# Editing a minibinder for a MarR family regulator

The target is a MarR family winged helix-turn-helix transcriptional regulator from Brachybacterium, and the binder is a 65-residue miniprotein with three helices.

Target sequence: MPPDEPAAPRVPRMDPVHARAWRALVTVGQQLPARLDAQLTDDAGIINIEYAILGALAAAPDSTLRMGALAEGSLSSTPRTSKAVTRLQKRGLVERTSCAGDGRAINVHLTREGLRTYLRATPPHIELARDTILGDLSDEELTTLAGLLERVTDRLDDH

Starting binder: MSETLKRKLKVLYEDDDSEVWRELEREFFEAKKEFDKNAGGLSWRERRDKFGELLFKMIEEFMEE

In silico complex, binder last:
């Protein structure tokens, strides 16, 4: 009687449709930040995390956010966000202030020069997005893309 | 293509008292004030995204004049 051998475990595989979509997503996730850093550096002398911080503050009530909320809004860790805030502060683009009634909480406020920097950077940033990155996509394709990416980011969101 | 936009930006930064810059700043604060009236209840991420859409529209309209 031949000995019983356990079935060999199957190696996991992605089918071709899933593999193609996965590779596309990873490629965009690696290439997009690099392209944005290059554009923002050339046009405004800031990098993408700094632009994200200025934009988050520009959108905030009274142009002010607590450091923790700012890190969440810039999709970065608190240490990386704090370091970027320090660089922006040295350039006079943001200010740190303490919260009234809570001496440990730190607010970050957008200065007028910070707003100017953000608004100067934004038109060439829109142009890059519309004409270069998204320029070959129809309105229907853009609507589908946005919906699909929103579903993906919802699954990545750990809140 | 985008050469007209670059020229407008260059004029803006060459003249700190530019009337174009004052108008853009005023339009930004007007848009933000209107947005803030109805932004209660939005998460921080939702607020960022929705205001970003408004800002893109405002800047596009401003630059076409």
């Amino acid at each position: 009687m031949p000995p019983d051998e356990p079935a060999a475990p199957r190696v996991p595989r992605m089918d071709p449709v899933h593999a193609r979509a996965w590779r596309a997503l990873v490629t965009v996730g690696q290439q997009l930040p690099a392209r944005l850093d290059a554009q923002l550096t050339d046009d405004a002398g800031i990098i993408n995390i700094e632009y994200a911080i200025l934009g988050a503050l520009a959108a905030a009530p009274d142009s002010t956010l607590r450091m923790g909320a700012l890190a969440e809004g810039s999709l970065s860790s608190t240490p990386r966000t704090s370091k970027a805030v320090t660089r922006l502060q040295k350039r006079g683009l943001v200010e740190r202030t303490s919260c009234a009634g809570d001496g440990r909480a730190i607010n970050v406020h957008l200065t007028r020069e910070g707003l100017r920097t953000y608004l100067r950077a934004t038109p060439p940033h829109i142009e890059l997005a519309r004409d270069t990155i998204l320029g070959d996509l129809s309105d229907e394709e853009l609507t589908t893309l946005a919906g699909l990416l929103e579903r993906v980011t919802d699954r990545l969101d750990d809140h | 293509m985008s050469e007209t936009l670059k020229r407008k930006l260059k004029v803006l930064y060459e003249d700190d008292d530019s009337e174009v810059w004052r108008e853009l700043e005023r339009e930004f604060f007007e848009a933000k004030k209107e947005f803030d009236k109805n932004a209660g209840g939005l998460s921080w991420r939702e607020r960022r995204d929705k205001f970003g859409e408004l800002l893109f529209k405002m800047i596009e309209e401003f630059m076409e004049e």

The site is mostly helical. Binder helices 2 and 3 cover a largely nonpolar stretch of the target formed by L115, Y118, L119, T122, P123 and I126, which helix 1 also reaches. Target arginines R112, R116, R120 and R130 border it. In a second patch, from target A56 to G73, the binder meets small side chains and exposed backbone.

All structures and binding effects described here are computed, and none has been measured. Each variant is built from the running best, initially the starting binder, and compared with it.

## F51L

The modeled complex suggests that F51L, in binder helix 3, loosens binding. The phenylalanine rests on target A59, and the leucine touches both A58 and A59. However, binder F28, F56 and I59 lose their respective contacts with target A58, T122 and I126. The ring may help seat the surrounding interface.

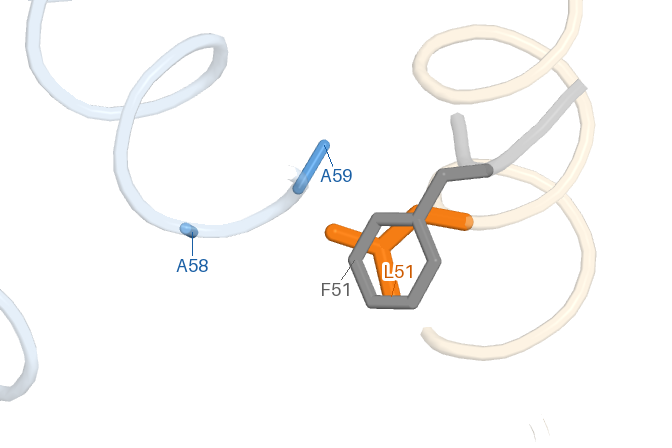
F51L beside target A58 and A59, with the old side chain in gray, the new one in orange and target residues in blue. Each close-up shows one of several predicted models, with close polar atoms joined by dashes; some don't hold up in repeat predictions, and the text doesn't count them.

## R47V

After R47V in helix 3, the predicted affinity is about the same. The arginine hydrogen-bonds to the backbone of target A59 and lies against P61, whereas valine only grazes A59. Gains elsewhere, including a salt bridge from binder R45 to target D154, may offset the loss. The running best keeps R47.

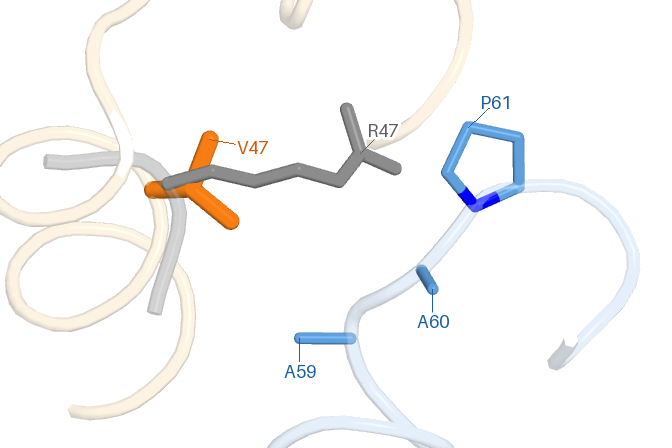
R47V with target A59, A60 and P61.

## F51I

Once F51I is made, the modeled interaction is undermined. Isoleucine still meets target A59, but binder F28 loses target L119, and binder I59 again loses target I126. With both leucine and isoleucine falling short, hydrophobicity alone seems insufficient here.

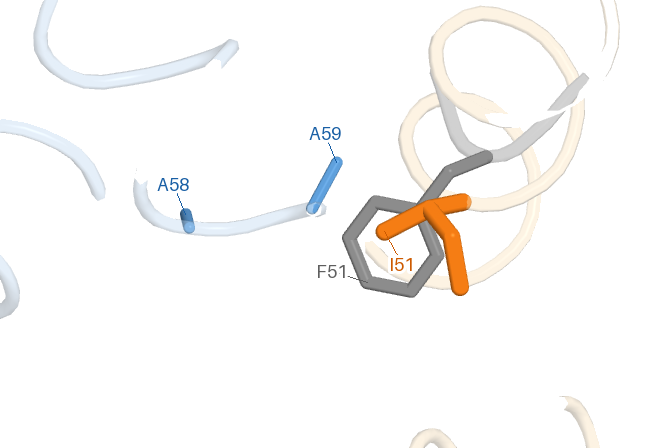
F51I next to target A58 and A59.

## W21Q

The model suggests that W21Q, in helix 2, leaves binding essentially unchanged. Tryptophan spans target R116 and L119, while glutamine keeps only R116. Binder L24 and F28 also cover target L119, which may make the large ring dispensable. The edit is not carried forward.

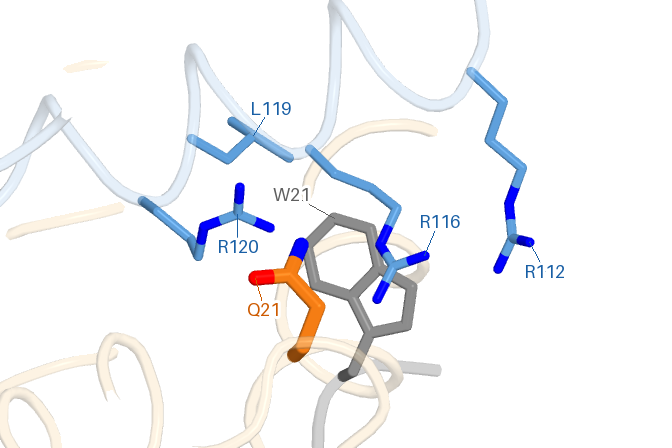
W21Q among target R112, R116, L119 and R120.

## I59V

After I59V in helix 3, the computed affinity holds level. Valine is a carbon shorter but reaches the same target residues, T122, P123 and I126. Either branched side chain appears to fit this surface, and the binder retains I59.

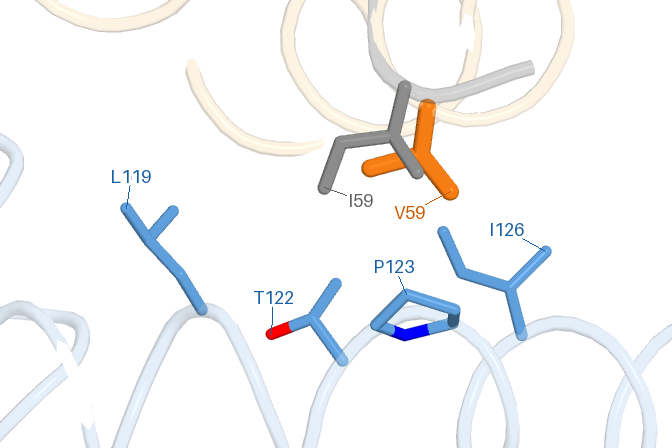
I59V facing target L119, T122, P123 and I126.

## W21R

With W21R in place, the predicted interaction is weakened. A ring lying against target R116 and L119 gives way to a positive charge near R116, and binder helix 1 loses contacts with target P123 and P124. Since neutral glutamine is tolerated, charge repulsion is a likelier cause than removal of the ring.

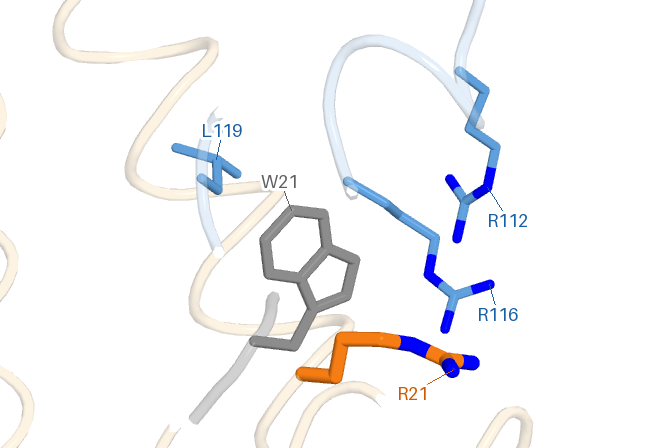
W21R with target R112, R116 and L119.

## Y13F

The modeled complex indicates that Y13F, in helix 1, makes little difference to binding. Both rings lie against target R120, so the hydroxyl seems unnecessary. Binder M1 gains a contact with target P124, while binder D16 comes near the like-charged target E113. Tyrosine stays.

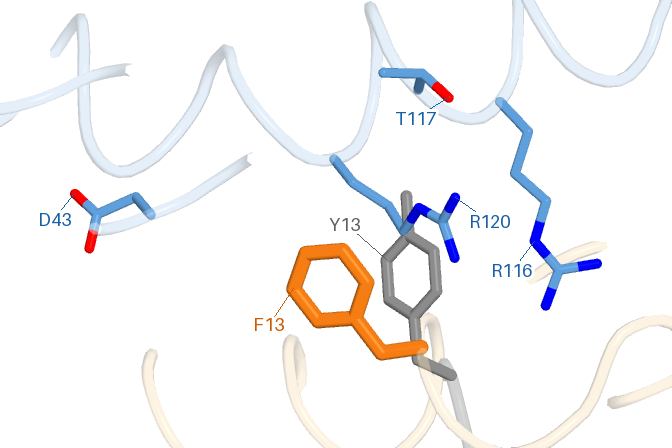
Y13F near target D43, R116, T117 and R120.

## W44P

After W44P, near the start of helix 3, the predicted affinity is higher. Tryptophan contacts target A56, L65 and G73 and hydrogen-bonds to the backbone of A69. Proline instead sits against target A69 and E72, while binder K32 gains packing with target A59, and binder R45 with target L75.

Proline often suits the first turn of a helix, and its compact ring may let this end of the binder settle more comfortably. This variant becomes the running best.

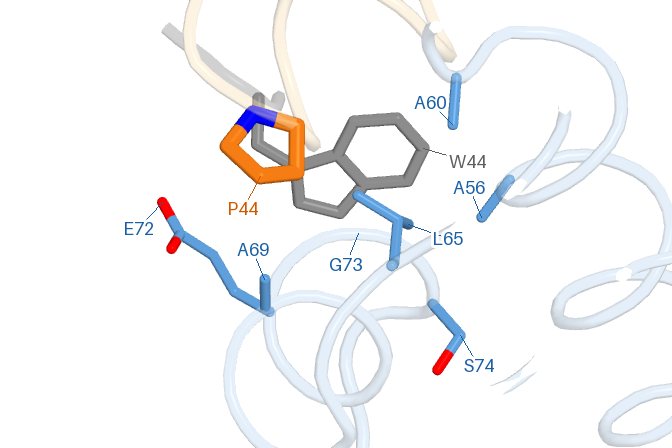
W44P amid target residues including A56, L65, A69, E72 and G73.

## F56L

Once F56L is made in helix 3, the computed interaction is weaker. Phenylalanine bridges target T122 and I126, but leucine reaches only I126. Binder E60 also loses its contact with target I126. The smaller side chain probably leaves this part of the target helix less well covered.

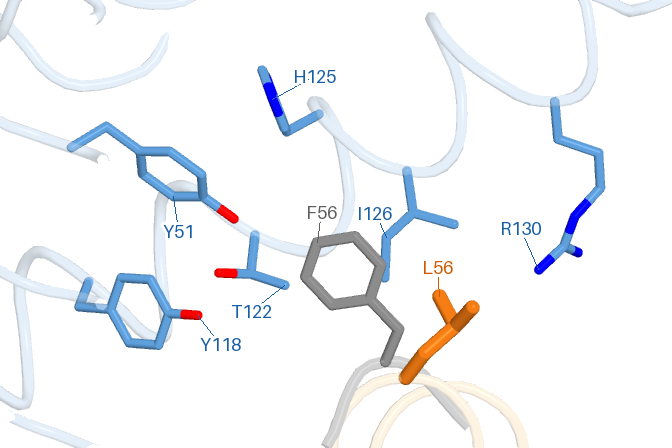
F56L with target Y51, Y118, T122, H125, I126 and R130.

## E27K

The model suggests that E27K, in helix 2, does not appreciably change binding. Neither glutamate nor lysine makes a lasting contact with the target, which may be why a full charge reversal is tolerated. The binder keeps E27.

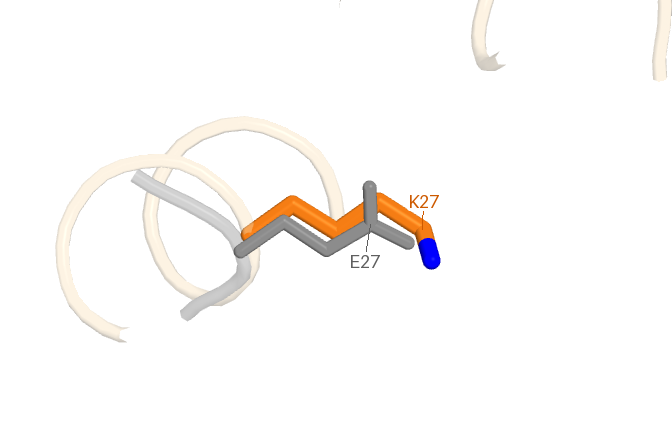
E27K, with no target residue near enough to draw.

## F51W

After F51W, the expected affinity is much the same. In the running best, phenylalanine touches target A58 and A59. Tryptophan keeps only A59, and binder F28 and K32 also lose contact with target A58. Set beside the leucine and isoleucine variants, this points to a preference for a large aromatic side chain. Phenylalanine stays.

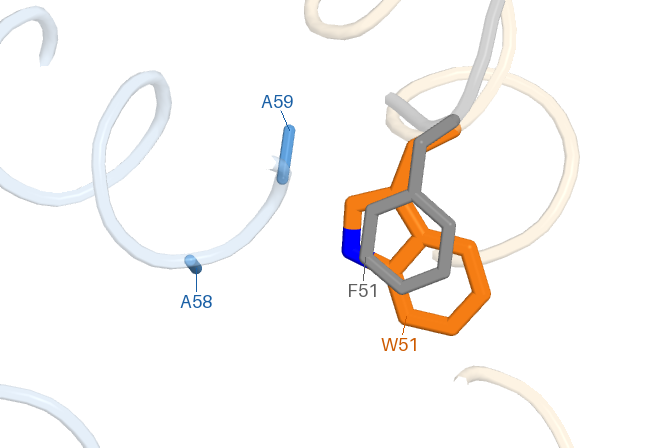
F51W alongside target A58 and A59.

## I59F

Once I59F is made, the predicted interaction is undermined. Isoleucine touches target T122 and P123 in the running best, and phenylalanine adds L119 and I126. Its neighbors lose out, though: binder F56 parts from target T122, and binder E60 from target I126. The ring may crowd a space that isoleucine or valine fills adequately.

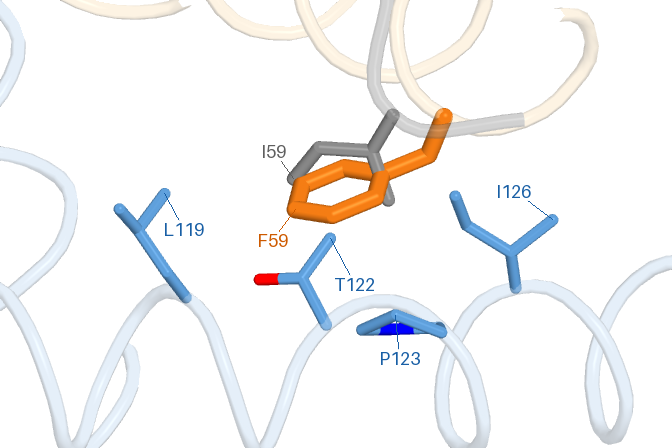
I59F against target L119, T122, P123 and I126.

## Y13G

The modeled complex suggests that Y13G leaves binding about where it is. In the running best, tyrosine hydrogen-bonds to the backbone of target D43 and leans on R120, while glycine only brushes R120. Together with Y13F, this implies that the side chain contributes little overall. The edit is not kept.

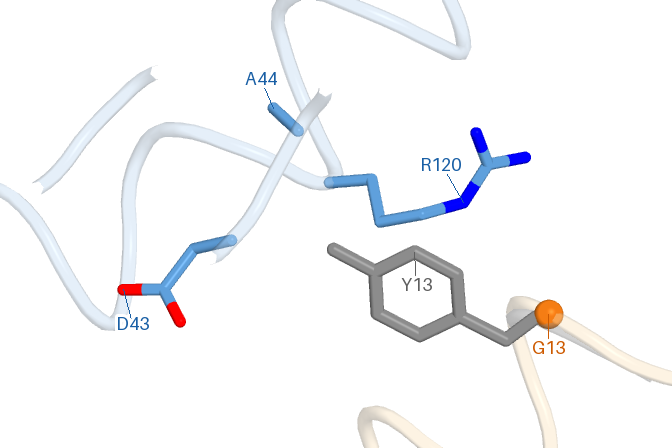
Y13G near target D43, A44 and R120.

## A31L

After A31L in helix 2, the computed affinity is higher. Neither residue has a steady contact with the target, so the contacts do not explain the gain. One possibility is that leucine improves the binder's internal packing near its interface residues F28 and K32. A31L joins W44P in the running best.

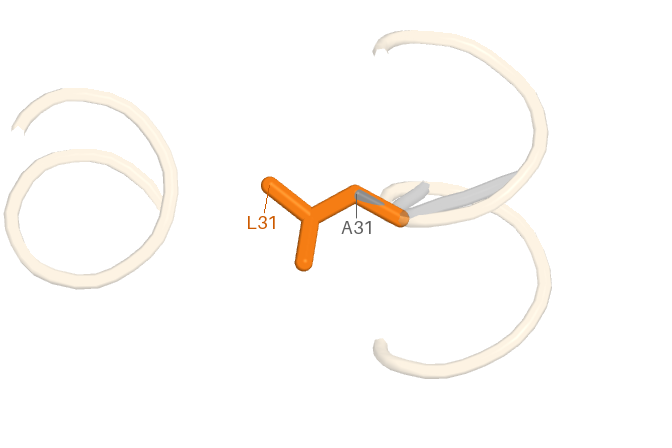
A31L, with no target residue within drawing range.

## L12K

With L12K in helix 1, the modeled interaction is weakened. Leucine lies along target R120, whereas lysine finds no stable partner. Binder Y13 also loses target R120 and binder L9 loses target P124, although binder D16 gains a salt bridge to that arginine. Its nonpolar stem and positive tip plausibly suit a neighboring leucine better than another positive charge.

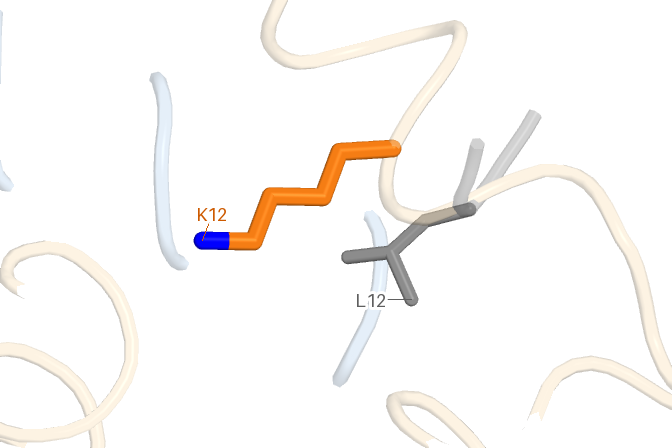
L12K, with the old binder laid onto the new pose and no target residue close enough to draw.

## R47Q

The model suggests that R47Q loosens binding. Arginine hydrogen-bonds to the backbone of target A59 and rests against A59 and P61, while glutamine only skims that region. Binder K32 shifts a backbone hydrogen bond from target A58 to A59.

Valine is tolerated here in the starting binder, so arginine is not indispensable. The cost of replacing it may depend on the substitute and on how the surrounding design compensates.

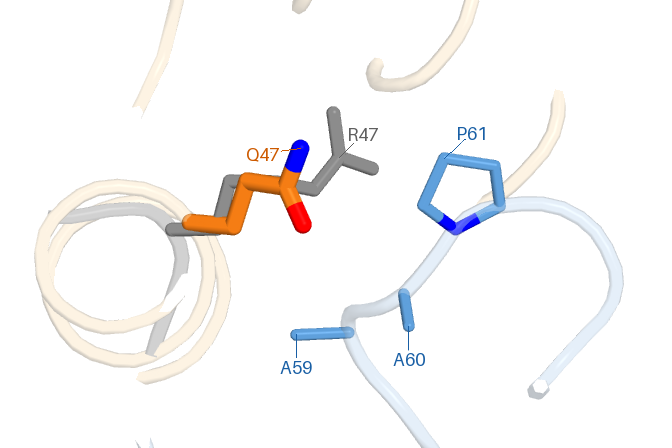
R47Q beside target A59, A60 and P61.

## F56Y

After F56Y, the predicted affinity is about the same. Tyrosine preserves the contacts with target T122 and I126 and adds a hydrogen bond to target Y51. That bond may merely repay the cost of taking the hydroxyl out of water. Given the leucine result, the ring appears to be what matters. The binder keeps F56.

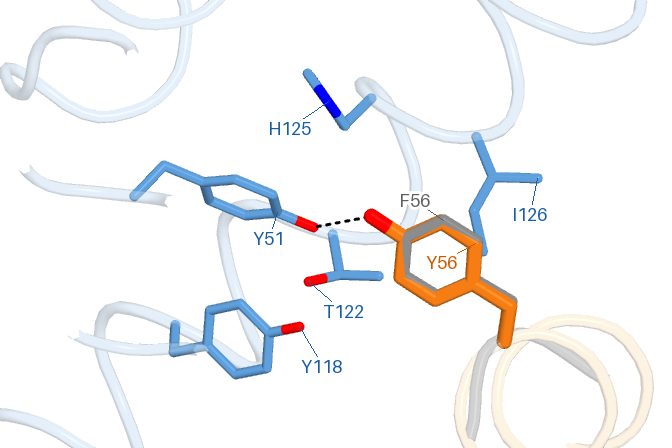
F56Y among target Y51, Y118, T122, H125 and I126.

## S2Y

Once S2Y is made in the binder's N-terminal loop, the predicted interaction is severely undermined. Serine lightly touches target E127, and tyrosine holds no steady contact. Binder M1 loses target E127, and at the other patch binder P44 loses target A69 and E72. The bulky ring may shift the whole pose, though the local contacts hardly explain so large a drop.

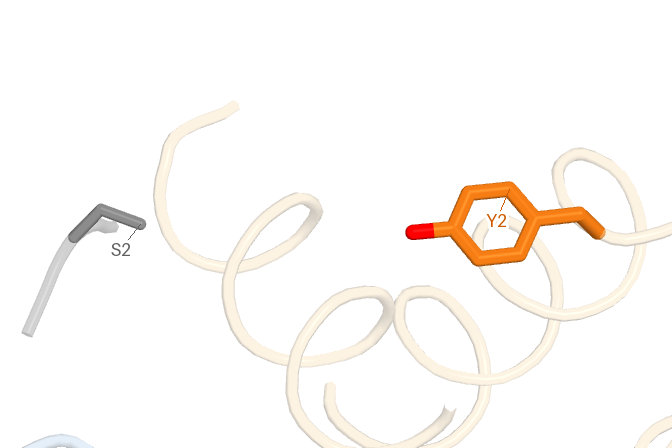
S2Y, with the old binder overlaid on the new pose and no target residue near enough to show.

## F29I

The modeled complex suggests that F29I, in helix 2, loosens binding. Phenylalanine reaches target L115, but isoleucine makes no lasting contact. Binder E25 also loses its salt bridge to target R116, and binder W21 its contact with target R120. The shorter, branched side chain probably cannot span the gap.

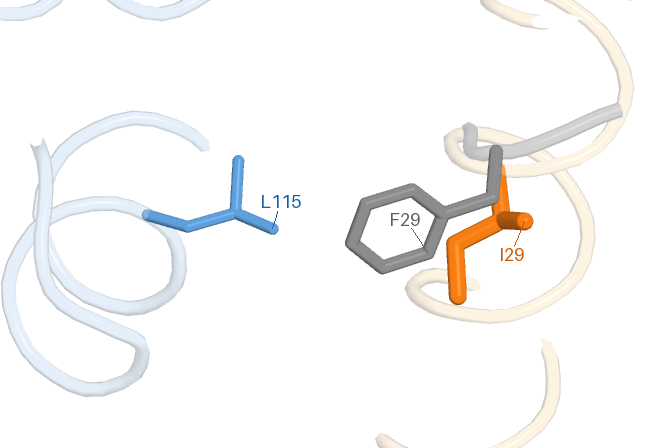
F29I with target L115.

## The final design

The best design carries W44P and A31L. Its predicted binding is far better than that of the starting binder, and its interface is modeled with confidence.

Final sequence: MSETLKRKLKVLYEDDDSEVWRELEREFFELKKEFDKNAGGLSPRERRDKFGELLFKMIEEFMEE

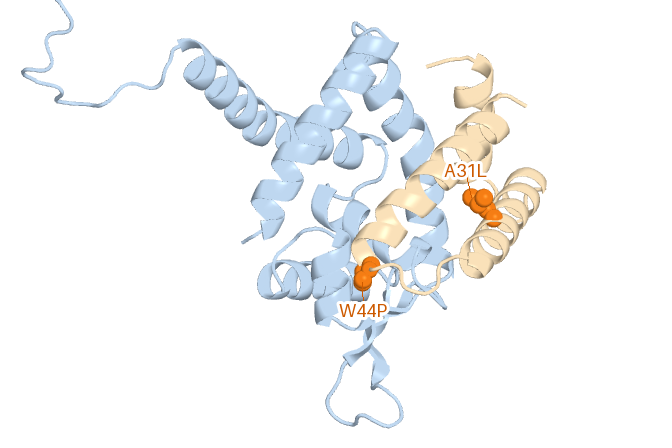
The final complex, with the target in pale blue, the binder in pale orange and the changed side chains, P44 and L31, as orange spheres.

## What this target wants from a binder

The predictions favor a nonpolar face with carefully matched side chain sizes. Binder L24, F28 and L55 cover target L119, while binder F29 reaches target L115. Aromatic rings do best at binder positions 29, 51 and 56, and position 59 suits a compact isoleucine or valine. Proline is favored over tryptophan at binder position 44, and leucine over alanine at 31, even without a direct target contact.

Around that face, binder D16, E25 and E60 pair with target arginines, binder L12 lies along target R120, and binder K32 and R47 hydrogen-bond to the target backbone from A58 to A60. Binder positions 13 and 27 tolerate the substitutions tried.

The models argue against positive charges at binder positions 12 and 21, smaller aliphatic replacements for the rings at 29, 51 and 56, and bulky rings at 2 or 59. They also favor judging an edit across the whole interface, because a side chain can gain contacts of its own while its neighbors lose theirs.